The starting design was a nanobody directed at RelE, a bacterial addiction module toxin.

Target sequence: MKRVWGIQESDFFEKKFSRFRKKNKGIDQLLLDNLDTYFNTLKSGSLPINIKAGFIHSEPNGIKAIDQKGRKGEGMGTPKEARLYIFPDTETFILHLITVGDKNSQTPDIKDCISFVTDLQKNKGV

Starting nanobody: QVQLQESGGGLVQAGGSLRLSCAASGTNFSLRALGWYRQAPGKERELVAGISIGGRTKYADSVKGRFTISRDNAKNTVYLQMNSLKPEDTAVYYCAVSVGGGWRSASDYDYWGQGTQVTVSS

Modelled complex:
């Protein structure tokens, strides 16, 4: 049976992204365009470990971060090192959108992502 | 250039059904939140239904159980199935797209359609 990848945002993603957009107009679209590229590659059958691009960063626990590299306007008035954090769960075939941030928030963002993935794995036993 | 076009509106008797469609050009609905809003004469525009990036839905209390929002990303289209229509549902219906994925309020939506009139007679 072929599995089809779905997508699901975390309970707090839209609030975080809404705040991010207010400070980072234009960058928000670039992040989502790169995410769209990633998701389409995932849906074509590529394993997450095999998906490589300059806009993808690997983090602990299978977490990935998407930035704006390779898009028109990436350097123009930009926040430094904006990151959209995702988790491609190969057990459920769900791409989770976890949170978004910049350079100043990377450490707490990654901690939040690790907690999210850990909690997700605990709930699979229900 | 993003353009949204609603269709499927019209005149229908109370108790009837309509299906609204909204097609987009200049953007795609993948990784976007989508919504339907309506505005009756003399009233503020109000949320009817929204659908998140991941397919979570929300509805105005006045339409729960009667209206269903859905999306077909391959066709770049969002739908509103409207059943058991009442005269109170008479309004211009607008589709809307949120680029950033927020879908809680009208201010989250970046692009709006021109609207389609729905008129429900008794």
């Amino acid at each position: 049976m072929k599995r089809v990848w779905g997508i699901q945002e975390s309970d707090f993603f839209e609030k975080k992204f809404s705040r991010f957009r207010k400070k980072n107009k234009g960058i928000d679209q670039l992040l989502l365009d790169n995410l769209d590229t990633y998701f389409n590659t995932l849906k074509s059958g590529s394993l997450p470990i095999n998906i490589k691009a300059g806009f993808i960063h690997s983090e602990p626990n299978g977490i990935k971060a998407i930035d704006q590299k390779g898009r028109k306007g990436e350097g123009m008035g930009t926040p430094k090192e904006a990151r959209l954090y995702i988790f491609p769960d190969t057990e459920t075939f769900i791409l989770h959108l976890i949170t978004v941030g910049d350079k100043n928030s990377q450490t707490p963002d990654i901690k939040d992502c690790i907690s999210f993935v850990t909690d997700l794995q605990k709930n699979k036993g229900v | 250039q993003v353009q949204l076009q609603e269709s499927g509106g019209g005149l229908v008797q109370a108790g009837g059904s309509l299906r609204l469609s909204c097609a987009a050009s200049g953007t795609n609905f993948s990784l976007r939140a989508l919504g339907w809003y309506r505005q009756a004469p003399g009233k503020e525009r109000e949320l009817v239904a929204g659908i998140s990036i991941g397919g979570r839905t929300k509805y105005a209390d006045s339409v729960k159980g009667r209206f269903t929002i859905s999306r077909d990303n391959a066709k770049n289209t969002v739908y509103l199935q409207m059943n058991s229509l009442k005269p109170e549902d008479t309004a211009v219906y607008y589709c809307a797209v949120s680029v950033g994925g927020g879908w809680r309020s009208a201010s989250d939506y970046d692009y709006w359609g021109q609207g389609t009139q729905v008129t429900v007679s008794s």

All structures were computer models, and the effects on binding were predicted from their interfaces rather than measured. Residues are numbered sequentially along each chain, without an antibody numbering scheme.

In the nanobody's CDR1, L31 lay against the target's helical L35 and D36, and R32 formed a salt bridge with D33. CDR2 met a target strand and the loop after it: S52 and the G54 backbone hydrogen-bonded to E9, I53 rested on I7 and L97, and R56 bound the backbone of E9 and S10 while pairing with D11. From CDR3, V99 touched the target's Q29, W103 and R104 engaged E14, and D110 paired with R21. Each candidate was made from the best design so far, the reference, and compared with it.

The first candidate combined S30D and L31F in CDR1, and the predicted effect was positive. S30 had only grazed the target's D36, whereas the aspartate reached I7 and F39 and formed a salt bridge with K43. The phenylalanine kept leucine's contacts and extended onto the target's I7, F39, L95 and L97, a hydrophobic patch suited to an aromatic ring. V99 lost its packing on Q29. Either substitution could have supplied the gain, and both entered the reference.

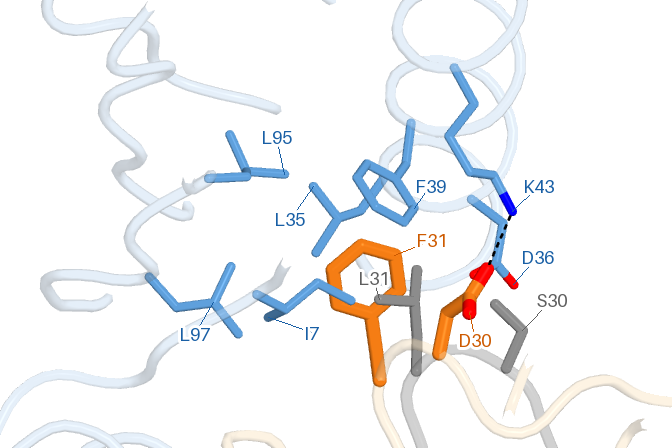
S30D and L31F beside the target's I7, L35, D36, F39 and K43, with old side chains in gray, new ones in orange and target residues in blue. Here and below, any dashes link polar atoms that lie close in one sampled model; only those that persist from model to model count as bonds in the text.

V99I with D110L, both in CDR3, was predicted to be very damaging, and no reliable bound model emerged. V99 had been only lightly in touch with the target, but D110 had formed a salt bridge with R21, which leucine cannot make. Losing that charge pair is a plausible cause, although the larger isoleucine may also have disturbed the loop.

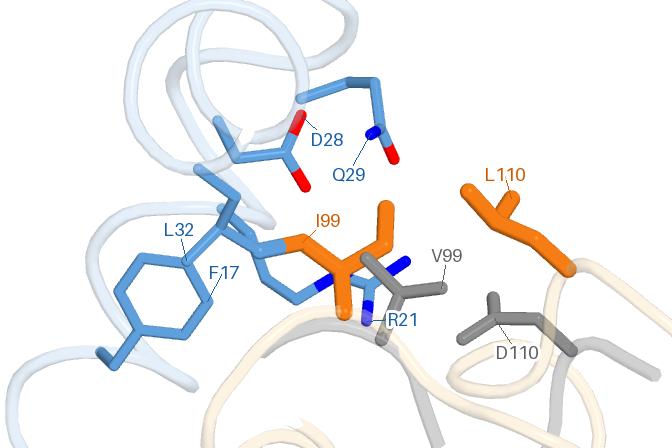
V99I and D110L with the target's F17, R21, Q29 and L32.

G100Q was expected to reduce affinity. The CDR3 glycine had skimmed the target's F17 and R21; glutamine packed against R21 and hydrogen-bonded to it through the backbone. Across the interface, however, the binder's R56 lost its salt bridge to D11. The local gains may have come with an unfavorable shift of the binder, and the glycine stayed.

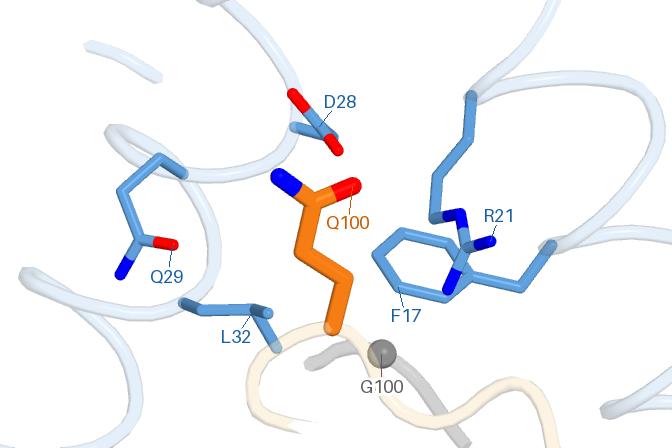
G100Q near the target's F17, R21 and Q29.

S52H in CDR2 was predicted to be highly advantageous. Histidine preserved serine's hydrogen bond to the target's E9 and added packing against E9, F13 and E14. Its ring offers both polar nitrogens and a flat face, so it probably filled space that serine had left open. The binder's I53 gained a backbone hydrogen bond to E9 and contact with L32, and R32 recovered its salt bridge to D33. D30 and I53 left the target's I7, and R56 gave up its salt bridge to D11. H52 became part of the reference.

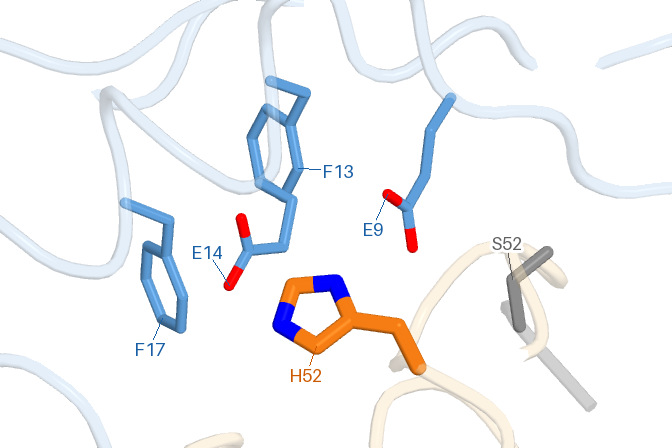
S52H among the target's E9, F13, E14 and F17.

For N28F in CDR1, the predicted effect was strongly negative, with no dependable pose. The asparagine had hydrogen-bonded to the target's D36. Phenylalanine has no side-chain donor and would put a bulky nonpolar ring beside that carboxylate, which likely accounts for the result.

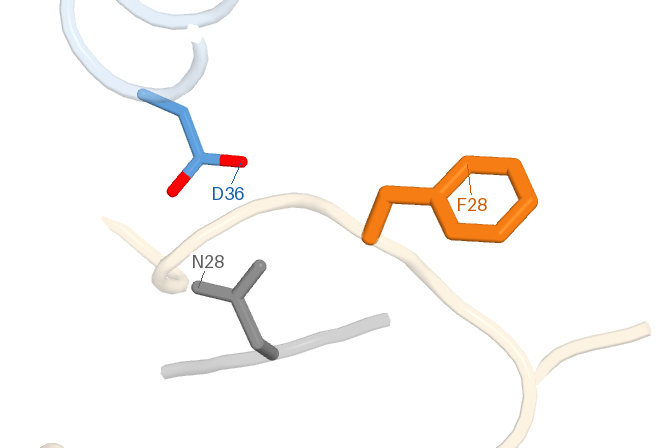
N28F, overlaid on the reference pose, beside the target's D36.

F31N was predicted to be severely harmful, leaving the binder's placement uncertain. The ring had covered the target's I7, L32, L35, D36, F39 and L97. A small polar amide would presumably cover this mostly hydrophobic surface poorly and find few partners to replace the water it shed.

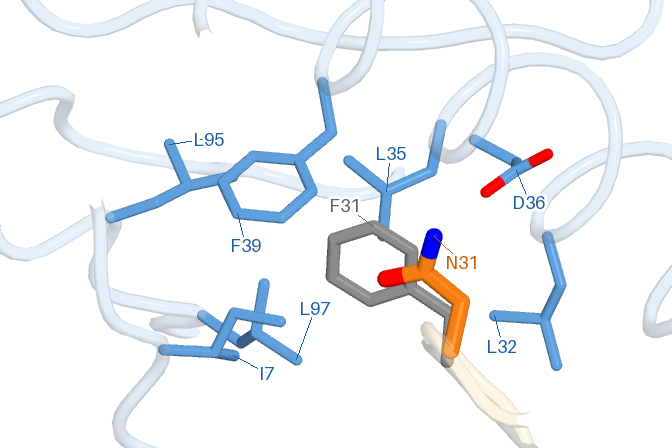
F31N, overlaid on the reference pose, with the target's I7, L32, L35, F39 and L97.

Together, G54A and R56P were expected to reduce affinity sharply, and the complex could not be modelled with confidence. In the reference, the G54 backbone bonded to the target's E9, and R56 to the backbone of D11. Alanine might crowd that close approach, while proline removes arginine's donors and constrains the loop. Their effects could not be separated.

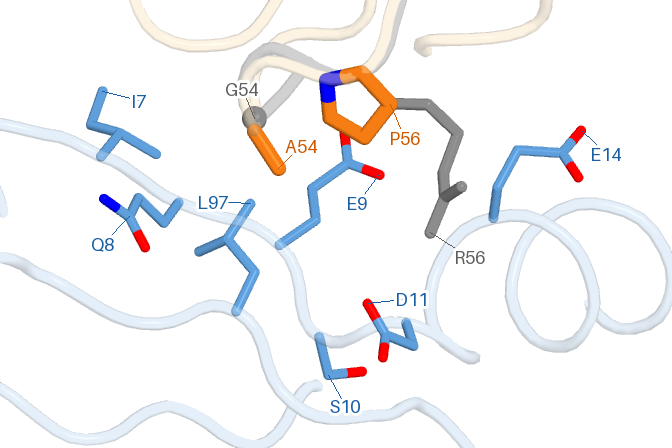
G54A and R56P, overlaid on the reference pose, along the target's I7 to D11.

The pairing of R56M in CDR2 with G102N in CDR3 was predicted to be very harmful and gave no trustworthy pose. Methionine retains much of arginine's length but lacks its charge and the donors suited to the target's D11 backbone. G102 had hardly touched R21, yet its flexibility may have mattered to the loop, so either change could have been responsible.

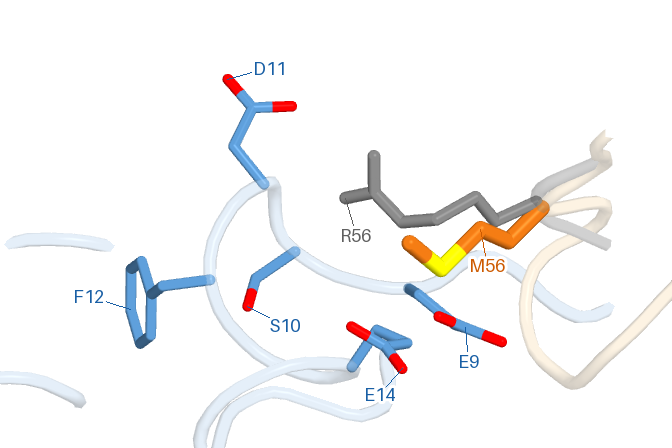
R56M, overlaid on the reference pose, near the target's E9, S10, D11 and E14.

G55R was predicted to be tolerated, with no clear gain or loss. The CDR2 glycine had brushed the target's E9, and arginine merely brushed I7 and E9, forming no salt bridge. Neighboring R56 lost its hydrogen bond to the D11 backbone. The position appeared to have room for a long side chain but little use for this one, and the reference was unchanged.

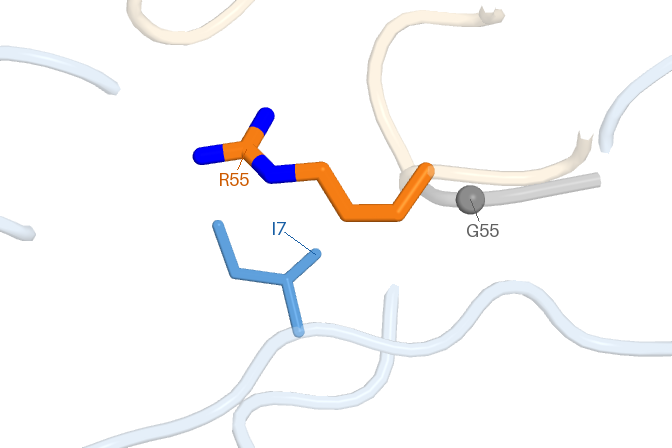
G55R near the target's I7.

Combining F31L with R104K had a large negative predicted effect. Leucine still reached the target's I7, L35 and D36 but no longer L32, F39 or L97. In CDR3, lysine kept the salt bridge to E14 but lost arginine's hydrogen bond and packing with S18, consistent with having a smaller charged tip. The binder's I53 also left F13, and D108 lost a salt bridge to R21. Both sites thinned, so neither substitution could be blamed alone.

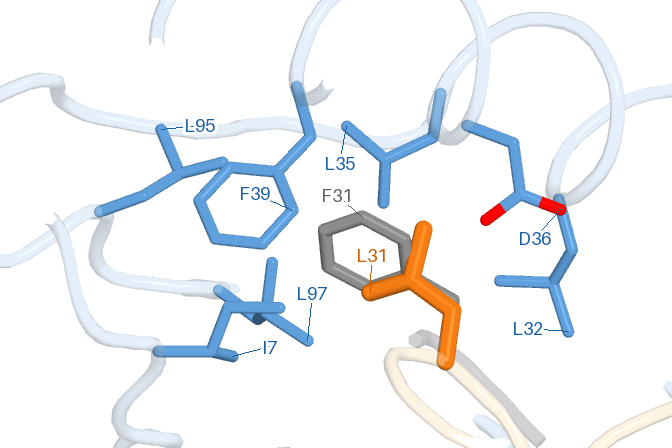
F31L against the target's I7, L32, L35, D36, F39 and L97.

G54P with R56Y was predicted to be highly damaging, and no convincing complex was obtained. Proline lacks a backbone NH and restricts the turn where G54 had bonded to the target's E9. Tyrosine replaced the flexible, charged arm that had reached the D11 backbone with a rigid, neutral ring. Either could have unseated CDR2.

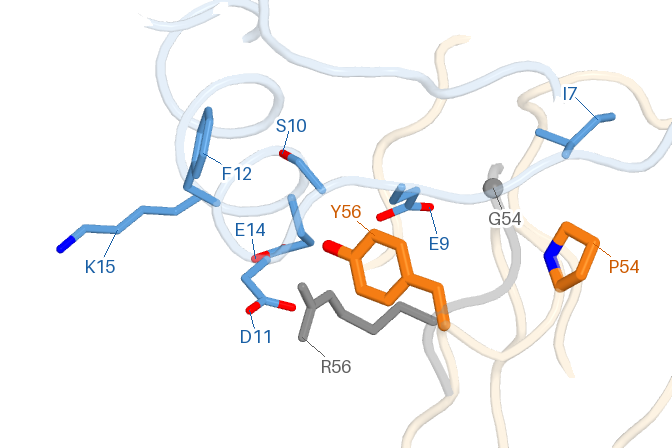
G54P and R56Y, overlaid on the reference pose, near the target's E9, S10, D11 and E14.

F31R was expected to reduce affinity greatly, and its pose was unresolved. Although the target's acidic D36 was among phenylalanine's contacts, the others were hydrophobic. Arginine probably brought a charge into a patch that could not accommodate it. Taken with F31N, this suggested that size was no substitute for nonpolar character.

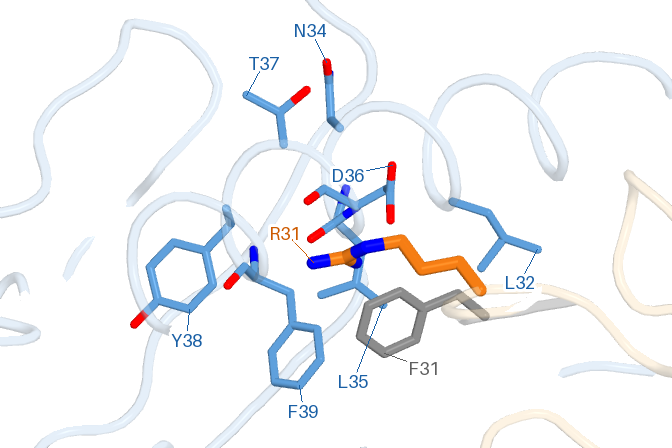
F31R, overlaid on the reference pose, with the target's L32, L35, D36 and F39.

The predicted effect of G54I plus G100L was heavily negative, with no reliable placement. Both glycines made backbone hydrogen bonds in this reference, G54 to the target's E9 and G100 to R21. Branched side chains could obstruct such close approaches or alter the loop shapes, though the pair did not reveal which site suffered more.

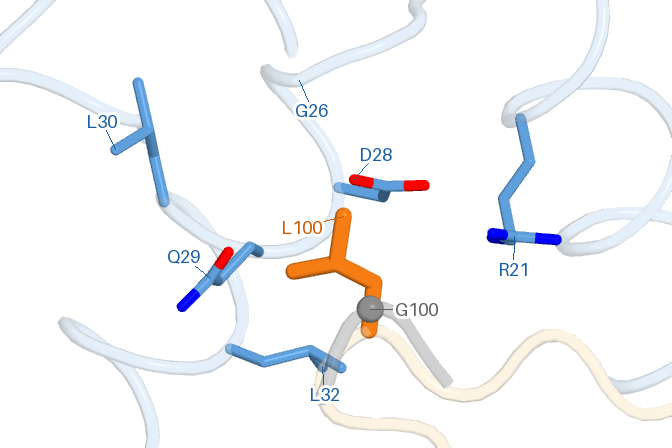
G100L, overlaid on the reference pose, near the target's R21, D28, Q29 and L32.

R32F with R56H was predicted to be severely damaging and yielded no credible pose. The binder's R32 had paired with the target's D33, and R56 had bonded to the D11 backbone. Phenylalanine cannot form a salt bridge, and histidine is shorter than arginine and mostly neutral. Removing two positive charges from an acidic site was a likely cause.

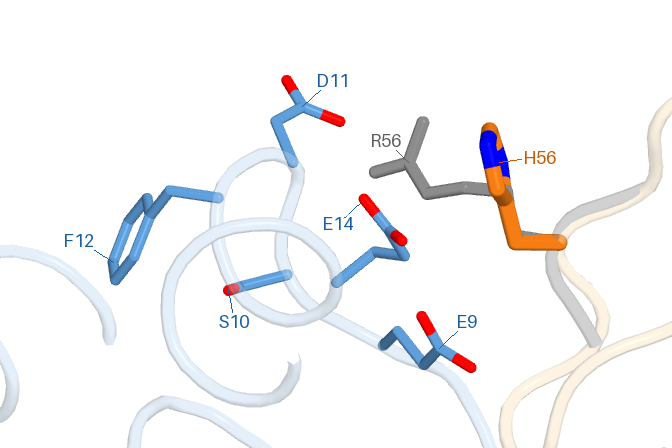
R56H, overlaid on the reference pose, beside the target's E9, S10, D11 and E14.

D30S and F31L, which restored the original CDR1 alongside H52, were predicted to be helpful. D30 had packed on the target's F39 and paired with K43, but it also sat close to the like-charged D36. Serine replaced that repulsion with a hydrogen bond to D36. Leucine covered less than phenylalanine, retaining L35, D36 and F39, and R56 lost its bond to the D11 backbone. Relief of the charge conflict may have outweighed these losses. The opposite exchange had been favored with S52, suggesting that the preference depended on how CDR2 sat. Both substitutions were carried into the reference.

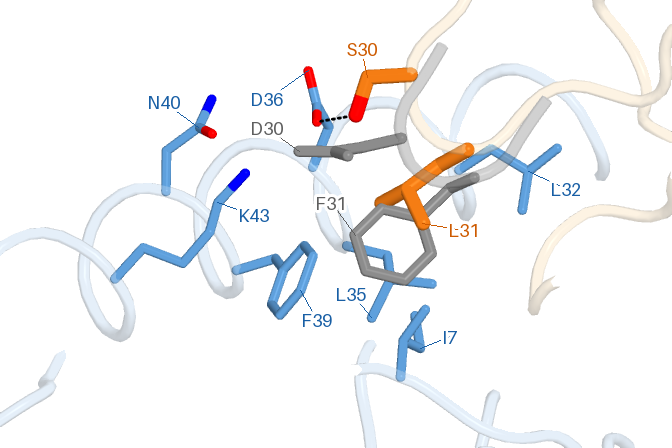
D30S and F31L with the target's L35, D36, F39 and K43.

L31F with V99L was predicted to be harmless but brought no clear benefit. The ring regained the target's I7 and L97, and L99 packed on Q29 as valine had. The binder's S30, however, lost its hydrogen bond to D36, perhaps offsetting the wider hydrophobic contact. The reference kept L31 and V99.

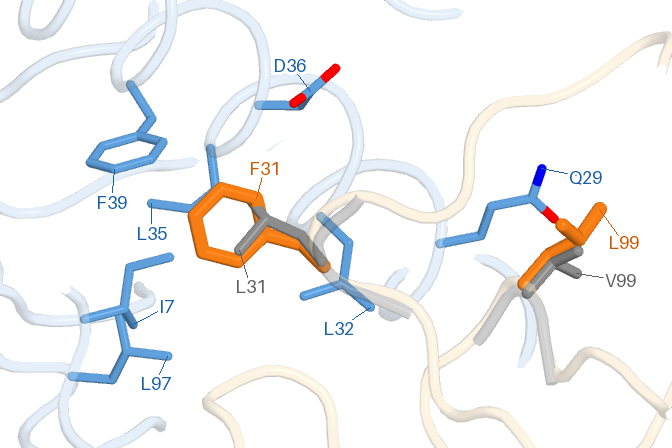
L31F and V99L with the target's I7, Q29, L35, D36, F39 and L97.

For G54N with R56Y, a steep drop in affinity was expected, and the bound arrangement was uncertain. G54 had kept its backbone bond to the target's E9, while R56 now formed a salt bridge with E9 and bonded to the S10 backbone. Asparagine can adopt some glycine-like conformations but still adds bulk, and tyrosine cannot supply the charge. Again the two effects were entangled.

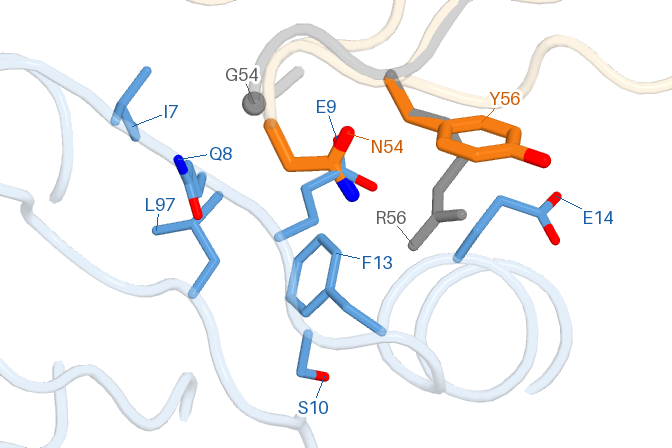
G54N and R56Y, overlaid on the reference pose, near the target's Q8, E9, S10 and E14.

R32S on its own was predicted to be very harmful, with no well-defined pose. The arginine had packed against the target's L32 and formed a salt bridge with D33. Serine is too short for the former and lacks the charge for the latter, which suggested that R32 was an important anchor.

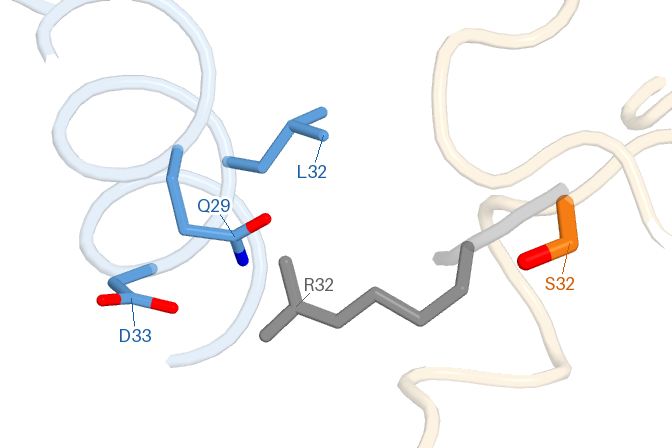
R32S beside the target's Q29, L32 and D33.

The best design overall was the reference reached through D30S and F31L. It differed from the start only by S52H, was predicted to bind far better, and had a confidently modelled interface.

Final nanobody: QVQLQESGGGLVQAGGSLRLSCAASGTNFSLRALGWYRQAPGKERELVAGIHIGGRTKYADSVKGRFTISRDNAKNTVYLQMNSLKPEDTAVYYCAVSVGGGWRSASDYDYWGQGTQVTVSS

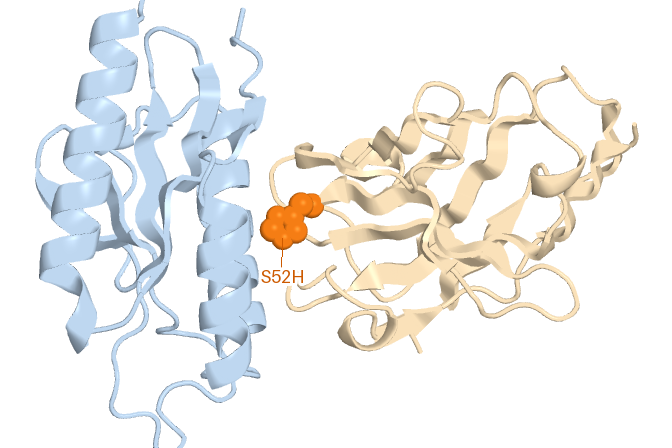
The whole final complex, with the target in pale blue, the binder in pale orange and the side chain that differs from the start as orange spheres.

For this target, the predictions favor histidine at binder position 52, hydrogen-bonding to E9 and packing on F13 and E14, with I53 covering the target's F17, L32 and L97. Position 31 is best kept hydrophobic, as leucine or phenylalanine, against L35 and F39. The target's D36 suits neutral hydrogen-bonding partners at 28 and 30, and D33 calls for arginine at 32. Glycine is preferred at 100, where the backbone meets R21.

The models also support keeping G54 and R56 against the target's E9, and R104 against E14 and S18, although these were changed only in pairs. W103 on E14 and D108 on R21 rest on modelled contacts alone. The predictions argue against polar or charged residues at 31, an aromatic ring at 28 and the loss of the interface arginines, and, more tentatively, against an acid at 30 once H52 is present or leucine in place of D110.